# Antibody substitutions against a methionine–tRNA ligase domain

The target comes from the tRNA-binding domain of *Caenorhabditis elegans* cytoplasmic methionine–tRNA ligase.

Target sequence: DVGRLDMRVGRIIKCEKHPDADALYVEQIDVGESAPRTVVSGLVRHVPLDQMQNRLVVVLCNLKPAKMRGVESRAMVMCASSPDKVEIMEVPADSKPGTPVV

Starting antibody Fv, numbered sequentially along each chain: VH: QVQLVQSGAEVKKPGASVKVSCKASGYTFTVAFIHWVRQAPGQGLEWMGRIRPDSGDTKYAPRLQDRVTMTRDTSTSTVYMELSSLRSEDTAVYYCARGESDSDYQIAVWGQGTTVTVSS VL: DVVMTQSPLSLPVTLGQPASISCKSSQSLLDFPDDTYLNWFQQRPGQSPRRLIYKASNRDSGVPDRFSGSGSGTDFTLKISRVEAEDVGVYYCMQDLKLPFTFGQGTRLEIK

Co-folded model of the target and the binder:
């Protein structure tokens, strides 16, 4: 059943600005799998790059892959949005990558 | 409000170079690409390249990459486009443009244009 | 390079009547899931281009609702439901998915 959300704790182990889009980051996120996932997020204008690195996040892992400006994104970083503010959902500092979020 | 104000018209001889400026205001200069697009008299639009103002990283149209250089000065919020080895075919209006602040659509707001005339 | 082909290149229109401009791309402009990197610009005589439509169908701020865009993939249309005198100018489609960004040849709209 694809209707159930697969949310996990992930750690952003590398984040860079997307080479071809000025609003997007490209992240490598450890979600407890054998290799990190590539994730593309529209957070450049909301979260400074230095606050993205090595950060624990909530990651939605059962989305269909999406290609965003030529880079395939295989998950989504979960955020809280208001009209003028987008914030990454907080994760307790002792959380482990791959831990399911219930 | 976002504004892009360009330098004034230029008349050049073949073989010379031209440097056009584009001063940005009304937003944080480093958050958006600045693109350059030109339009020869009576003709359509040609994308020339873009610069990422915070890093200075550039991408150029392949047809022009040997002759175009884009730079910026973050202290004055200004982008420059320099085209060298000018030919009569380079006679055009040169525009700078940027995208929206909250989206990835990169050509939305245009400067007023700078006419460059290349004649012997 | 993605080639953008507009038709017609010249479009005489009677005031108050509809107008339709076609744009075709040599490659799909759809980027999954639903973003379509097709834009329409209006250039009035003597002026800089002005964006009308982004994402194939979204009107830019301040653009009258008589302008609408449609299409997906490779085939796109700009429609003006009721042409007004201020609509005279050249209309360009542009793709901003792949570098170099490329424009259609332009469609000159004139009042006949």
């Amino acid at each position: 059943d694809v209707g159930r959300l697969d949310m996990r704790v992930g750690r952003i182990i590398k984040c860079e600005k997307h080479p071809d889009a000025d609003a997007l980051y490209v992240e490598q996120i450890d979600v407890g799998e054998s290799a990190p996932r590539t994730v593309v997020s529209g957070l450049v204008r909301h979260v400074p790059l230095d606050q993205m690195q090595n950060r624990l996040v909530v990651v939605l892992c059962n989305l269909k892959p999406a290609k965003m400006r030529g880079v395939e994104s295989r998950a989504m970083v979960m955020c809280a949005s208001s009209p003028d503010k987008v914030e990454i959902m907080e994760v307790p500092a002792d959380s482990k990558p791959g831990t399911p979020v219930v | 409000q976002v504004q892009l104000v360009q330098s004034g018209a230029e008349v050049k001889k073949p073989g010379a170079s031209v440097k056009v400026s584009c001063k940005a205001s009304g937003y944080t200069f480093t958050v958006a690409f600045i693109h350059w697009v030109r339009q020869a008299p009576g003709q359509g639009l040609e994308w020339m390249g873009r610069i990422r103002p915070d890093s200075g990283d550039t991408k150029y149209a392949p047809r022009l990459q040997d002759r175009v250089t884009m730079t910026r000065d973050t202290s004055t919020s200004t982008v420059y486009m320099e085209l060298s080895s000018l030919r009569s075919e380079d006679t055009a209006v040169y525009y700078c443009a940027r995208g929206e602040s909250d989206s990835d659509y990169q050509i939305a707001v245009w400067g007023q244009g700078t006419t460059v005339t290349v004649s012997s | 390079d993605v080639v953008m082909t507009q038709s017609p290149l010249s479009l005489p229109v009677t005031l108050g009547q509809p107008a339709s401009i076609s744009c075709k791309s040599s490659q799909s402009l759809l980027d999954f899931p639903d973003d379509t990197y097709l834009n329409w610009f209006q250039q009035r005589p003597g002026q800089s281009p002005r964006r009308l439509i982004y994402k194939a169908s979204n009107r830019d701020s301040g653009v009258p609702d008589r302008f609408s865009g449609s299409g997906s993939g490779t085939d796109f249309t700009l429609k003006i439901s009721r042409v007004e005198a201020e609509d005279v100018g050249v209309y360009y489609c542009m793709q901003d998915l792949k570098l170099p960004f490329t424009f259609g040849q332009g469609t000159r709209l004139e009042i006949k």

Every structure and binding effect here is computed rather than measured.

## 1. VH V31A and VH F33Y

In CDR-H1, VH V31 hydrogen-bonds through its backbone to target R45, while VH F33 lies against target D20, A21 and D22. The mutant is predicted to diminish binding, so the start remains the running best. No reliable pose emerges to show which substitution is responsible.

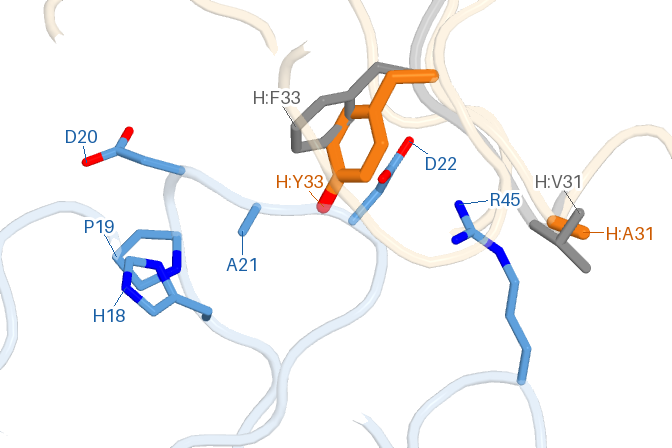
VH F33Y and V31A overlaid on the earlier pose, with old side chains gray, new ones orange, and target H18–D22 and R45 blue. Dashes in these pictures mark polar contacts in a single prediction; the text counts only contacts that most of the models share.

## 2. VL D31E

VL D31, in CDR-L1, touches target M68 and hydrogen-bonds to the backbone of target R69. Glutamate is predicted to boost binding, and this mutant becomes the running best. VL E31 rests against target K67 and R69 and bonds to the backbones of R69 and G70, probably thanks to its longer reach. Neighbouring VL F32 gains a backbone hydrogen bond with target K67.

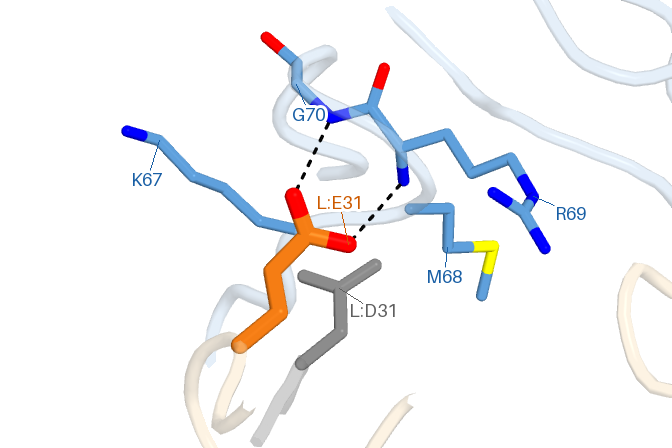
VL D31E beside target K67, M68, R69 and G70.

## 3. VH Q106D

VH Q106, in CDR-H3, leans on target R69. The substitution is predicted to be harmful and is dropped. Aspartate makes no lasting target contact: its charge suits arginine, but it is probably too short to reach.

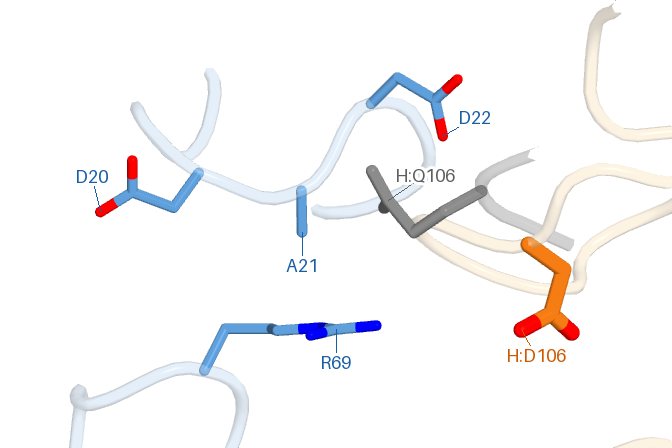
VH Q106D with target D20–D22 and R69.

## 4. VH V31M and VL E31L

VH V31 now touches target R45, and VL E31 bonds to the target backbone at R69 and G70. This pair is predicted to destabilize the complex severely and is discarded. The pose is uncertain. Leucine's side chain cannot form hydrogen bonds, a plausible cause, though methionine may contribute.

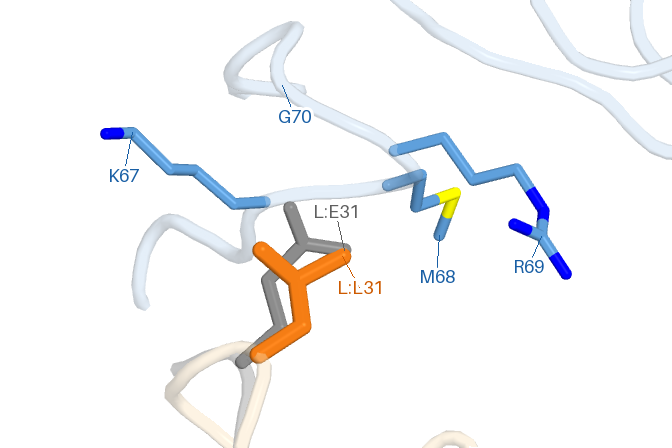
VL E31L overlaid on the earlier pose near target K67–G70.

## 5. VH R52G

VH R52, in CDR-H2, hydrogen-bonds to the backbone of target H18 while sitting near the similarly charged target K17. Glycine is predicted to diminish binding sharply, so arginine stays. The mutant has no dependable pose, but arginine's reach and hydrogen bonding seem to outweigh any repulsion.

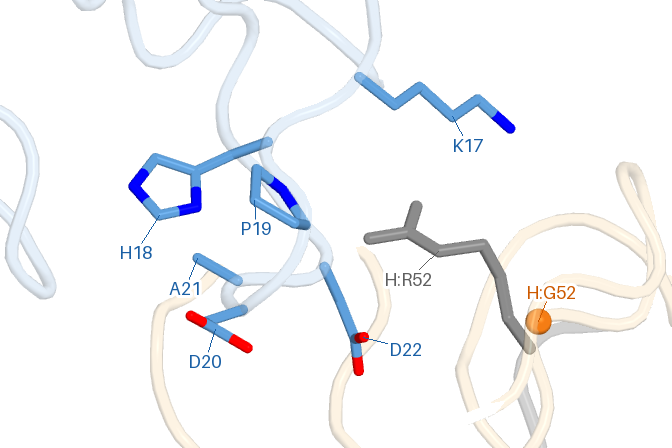
VH R52G with target K17–D22.

## 6. VH G99L

VH G99, in CDR-H3, only grazes target D22. Leucine is predicted to be harmless but brings no gain and is not kept. It finds no steady contact itself, and shifts elsewhere may cancel: VH S101 gains a hydrogen bond to target R69, for example, while VH R50 loses one to target P19.

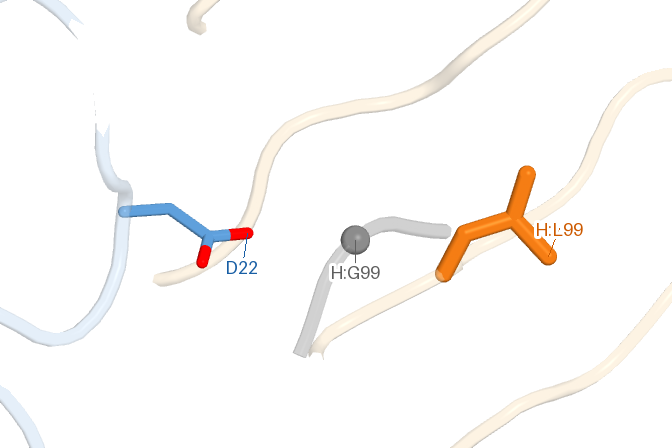
VH G99L near target D22.

## 7. VH A32Y and VH R52K

VH A32, in CDR-H1, brushes target D22, and VH R52 bonds to the backbone of target H18. Together the substitutions are predicted to be very harmful, and neither is retained. No trustworthy pose results. Given the glycine mutant, VH position 52 may need arginine's branched hydrogen-bond donor group beyond a positive charge, although lysine is not tested alone.

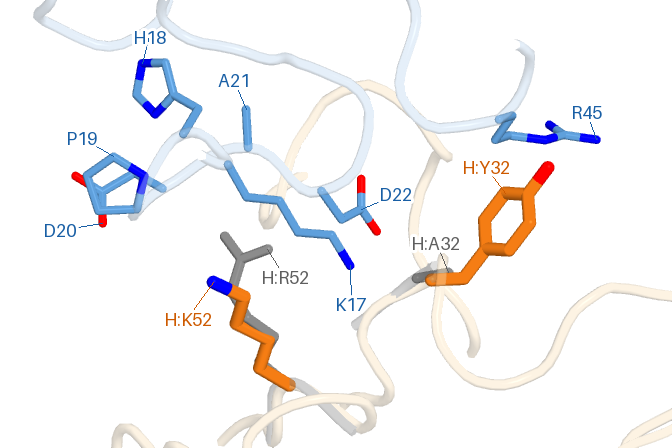
VH R52K and A32Y overlaid on the earlier pose, with target K17–D22 and R45.

## 8. VH A32T and VH D102S

VH A32 makes marginal contact with target D22, as does CDR-H3 residue VH D102 with target A23. The mutant is predicted to leave binding about the same, and the running best stands. Both new residues merely skim target R45, and threonine also D22, probably too lightly to matter.

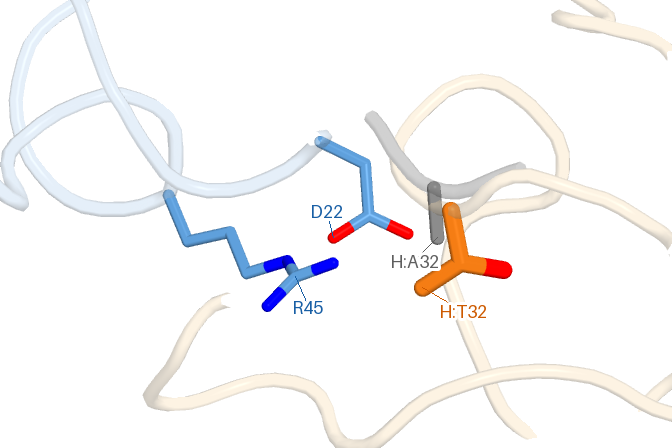
VH A32T near target D22 and R45.

## 9. VH V31Y and VH E100D

VH V31 sits against target R45, while VH E100, in CDR-H3, grazes target D22 and R45. The pair is predicted to stabilize the complex, and both carry forward. VH Y31 packs against R45 and hydrogen-bonds to it through its own backbone, whereas VH D100 makes only slight contact. An aromatic ring is a good partner for arginine's flat, charged end, but the two contributions cannot be separated.

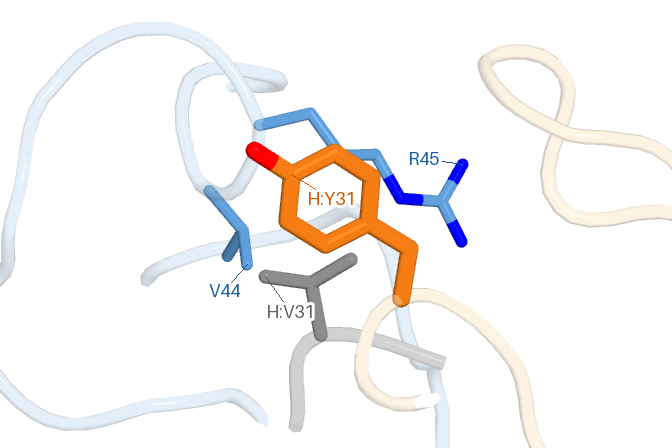
VH V31Y beside target V44 and R45.

## 10. VH Q106Y and VL F32N

VH Q106 touches target R69; VL F32 touches target P65 and shares a backbone hydrogen bond with target K67. This mutant is predicted to diminish binding and is set aside. Tyrosine contacts target A21 and R69 and bonds to the D20 backbone, while asparagine bonds to the K67 backbone. VL P33 loses contact with target A66, but the contacts do not clearly explain the decline.

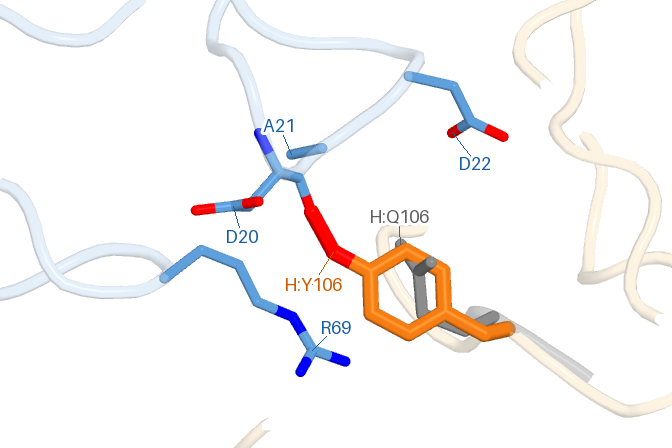
VH Q106Y with target D20–D22 and R69.

## 11. VH A32Y and VL D35N

VH A32 scarcely reaches target D22 and R45, and VL D35, in CDR-L1, scarcely reaches target K67. The substitutions are predicted to be helpful and join the running best. VH Y32 lies against R45, VL N35 hydrogen-bonds to the K67 backbone, and VH K59 replaces VH R50 in a salt bridge with target D20. Either substitution could supply the gain. Tyrosine's acceptance here also points to lysine as the problem in mutant 7.

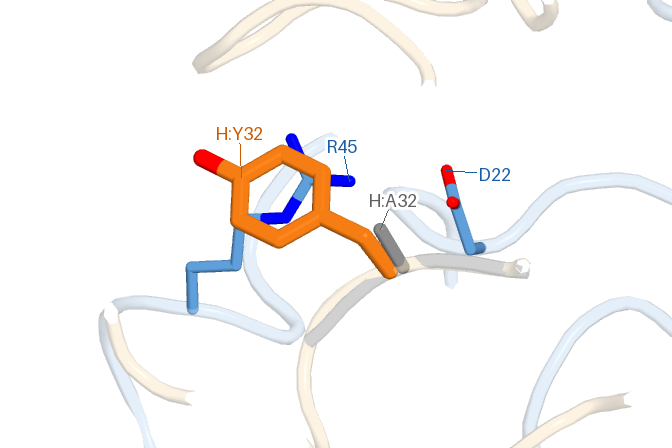
VH A32Y near target D22 and R45.

## 12. VL F101H

VL F101, in CDR-L3, lightly touches target R69. Histidine is predicted to be harmless, though it is not adopted. It has no persistent target contact, suggesting that little was at stake.

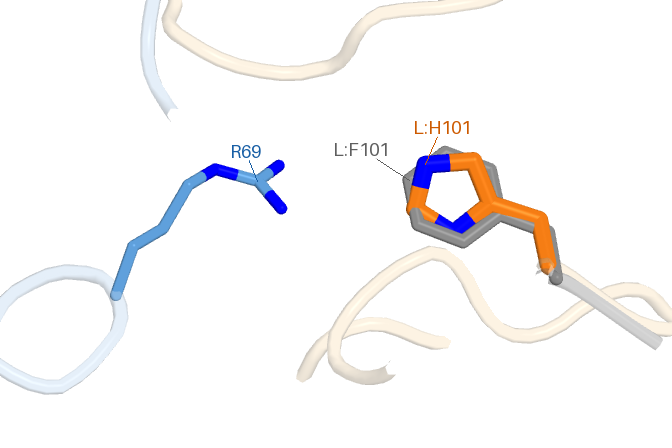
VL F101H near target R69.

## 13. VL L97I

VL L97, also in CDR-L3, lies at the fringe of target R69. Predicted binding hardly changes, and leucine stays. Isoleucine makes no steady contact and, being similar in size and chemistry, probably leaves the loop undisturbed.

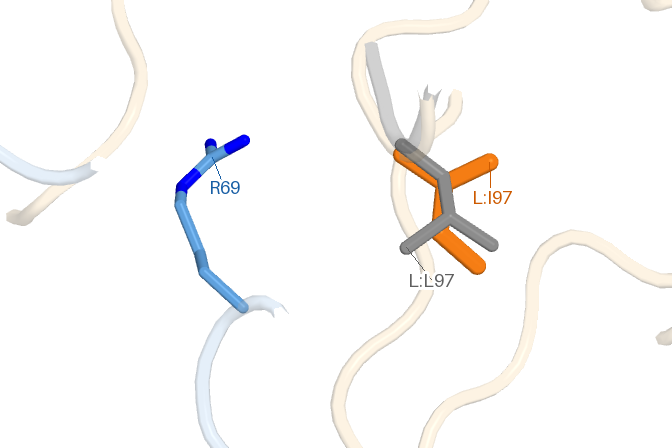
VL L97I near target R69.

## 14. VL F32N

VL F32 pairs backbone to backbone with target K67. Alone, asparagine is predicted to be neutral, and it is not kept. A bond to the K67 backbone persists despite some losses elsewhere, so the ring seems dispensable. This casts suspicion on VH Q106Y in mutant 10, although the background differs.

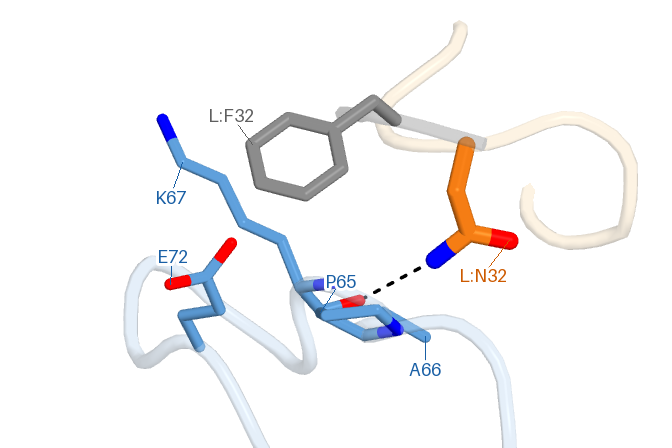
VL F32N with target P65, A66, K67 and E72.

## 15. VH D104E

VH D104, in CDR-H3, meets target R69 with packing, a salt bridge and a backbone hydrogen bond. The longer acid is predicted to be harmless, leaving the running best unchanged. Only the backbone bond survives, and VL Y37 also loses its hydrogen bond to R69. The contacts do not explain why these losses cost so little.

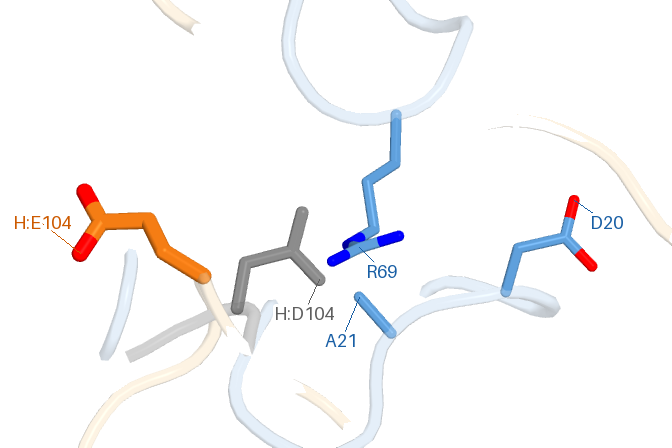
VH D104E with target D20, A21 and R69.

## 16. VL N35E

VL N35 hydrogen-bonds to the backbone of target K67. Glutamate is predicted neither to boost nor to diminish binding, so asparagine remains. The new residue holds no steady contact. The lost bond therefore seems optional, hinting that VH A32Y matters more in mutant 11.

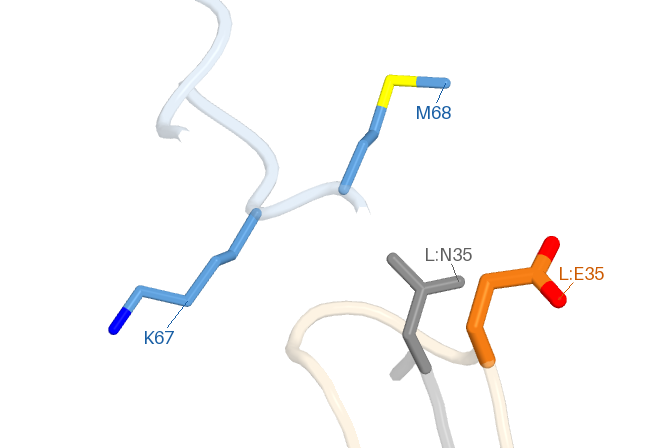
VL N35E near target K67 and M68.

## 17. VH Y31W and VL D96Y

VH Y31 engages target R45, while VL D96, in CDR-L3, forms a salt bridge and a backbone hydrogen bond with target R69. The mutant is predicted to destabilize the complex and is dropped. Tryptophan preserves the R45 contacts, but VL Y96 lacks the salt bridge, and VH D104 and VH Q106 also give up contacts with R69. Losing the acid is the likelier cause, though it is not isolated.

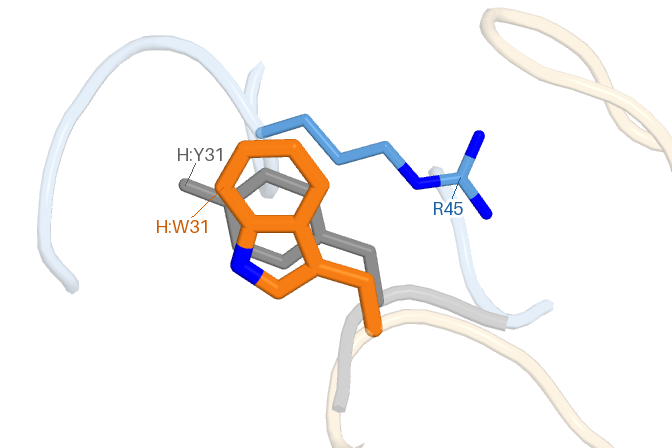
VH Y31W beside target R45.

## 18. VL L97P

VL L97 has only glancing contact with target R69. Proline is predicted to be harmful and is not retained. Its own contact remains slight, but VH Y31 and VH R52 lose hydrogen bonds to the target, and VH D104 no longer packs against R69. Since isoleucine is tolerated, proline's constrained backbone may distort the loop and shift the interface.

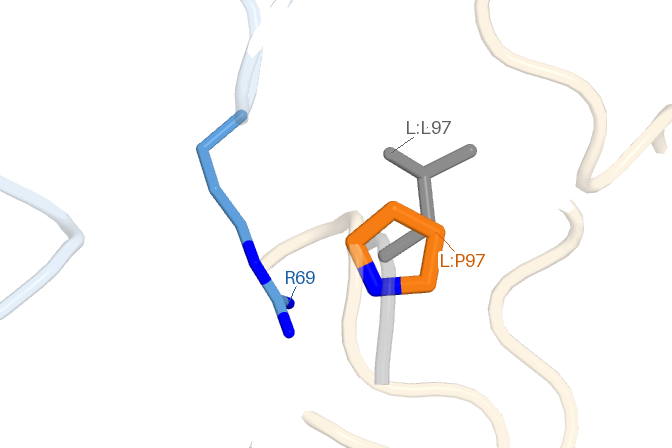
VL L97P near target R69.

## What this target wants from a binder

The overall best is mutant 11, predicted to bind far better than the start, with a confidently modelled interface. It carries VH V31Y, A32Y and E100D, and VL D31E and D35N.

Final sequence: VH: QVQLVQSGAEVKKPGASVKVSCKASGYTFTYYFIHWVRQAPGQGLEWMGRIRPDSGDTKYAPRLQDRVTMTRDTSTSTVYMELSSLRSEDTAVYYCARGDSDSDYQIAVWGQGTTVTVSS VL: DVVMTQSPLSLPVTLGQPASISCKSSQSLLEFPDNTYLNWFQQRPGQSPRRLIYKASNRDSGVPDRFSGSGSGTDFTLKISRVEAEDVGVYYCMQDLKLPFTFGQGTRLEIK

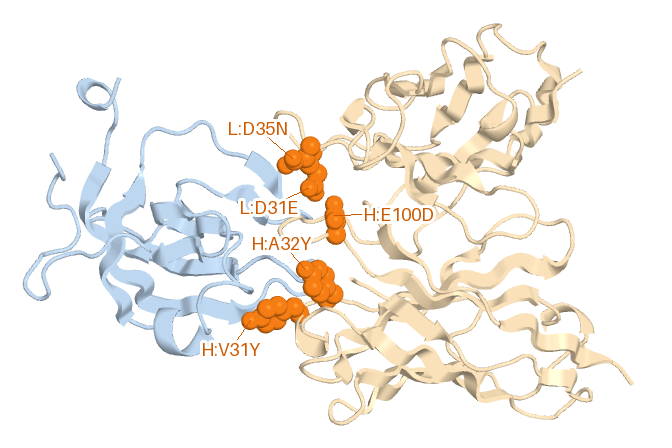
The final complex, with the target pale blue, the binder pale orange and side chains that differ from the start as orange spheres.

Around target K67–G70, the predictions favor glutamate at VL 31, long and polar enough to reach the backbone. They favor surrounding target R69 with VL Y37, glutamine at VH 106, aspartate at VL 96 and either acid at VH 104.

Along target K17–D22, they favor arginine at VH 52 for backbone hydrogen bonds. The modelled interface also uses the ring of VH F33 and salt bridges from VH D54 to target K17 and VH K59 to target D20. At target R45, the favored design offers tyrosines at VH 31 and 32.

The predictions argue against removing the VH R52 side chain, shortening VH Q106 to aspartate or placing proline at VL 97. Less certainly, because they come from paired substitutions, they disfavor VH R52K, VH Q106Y, VL E31L and VL D96Y.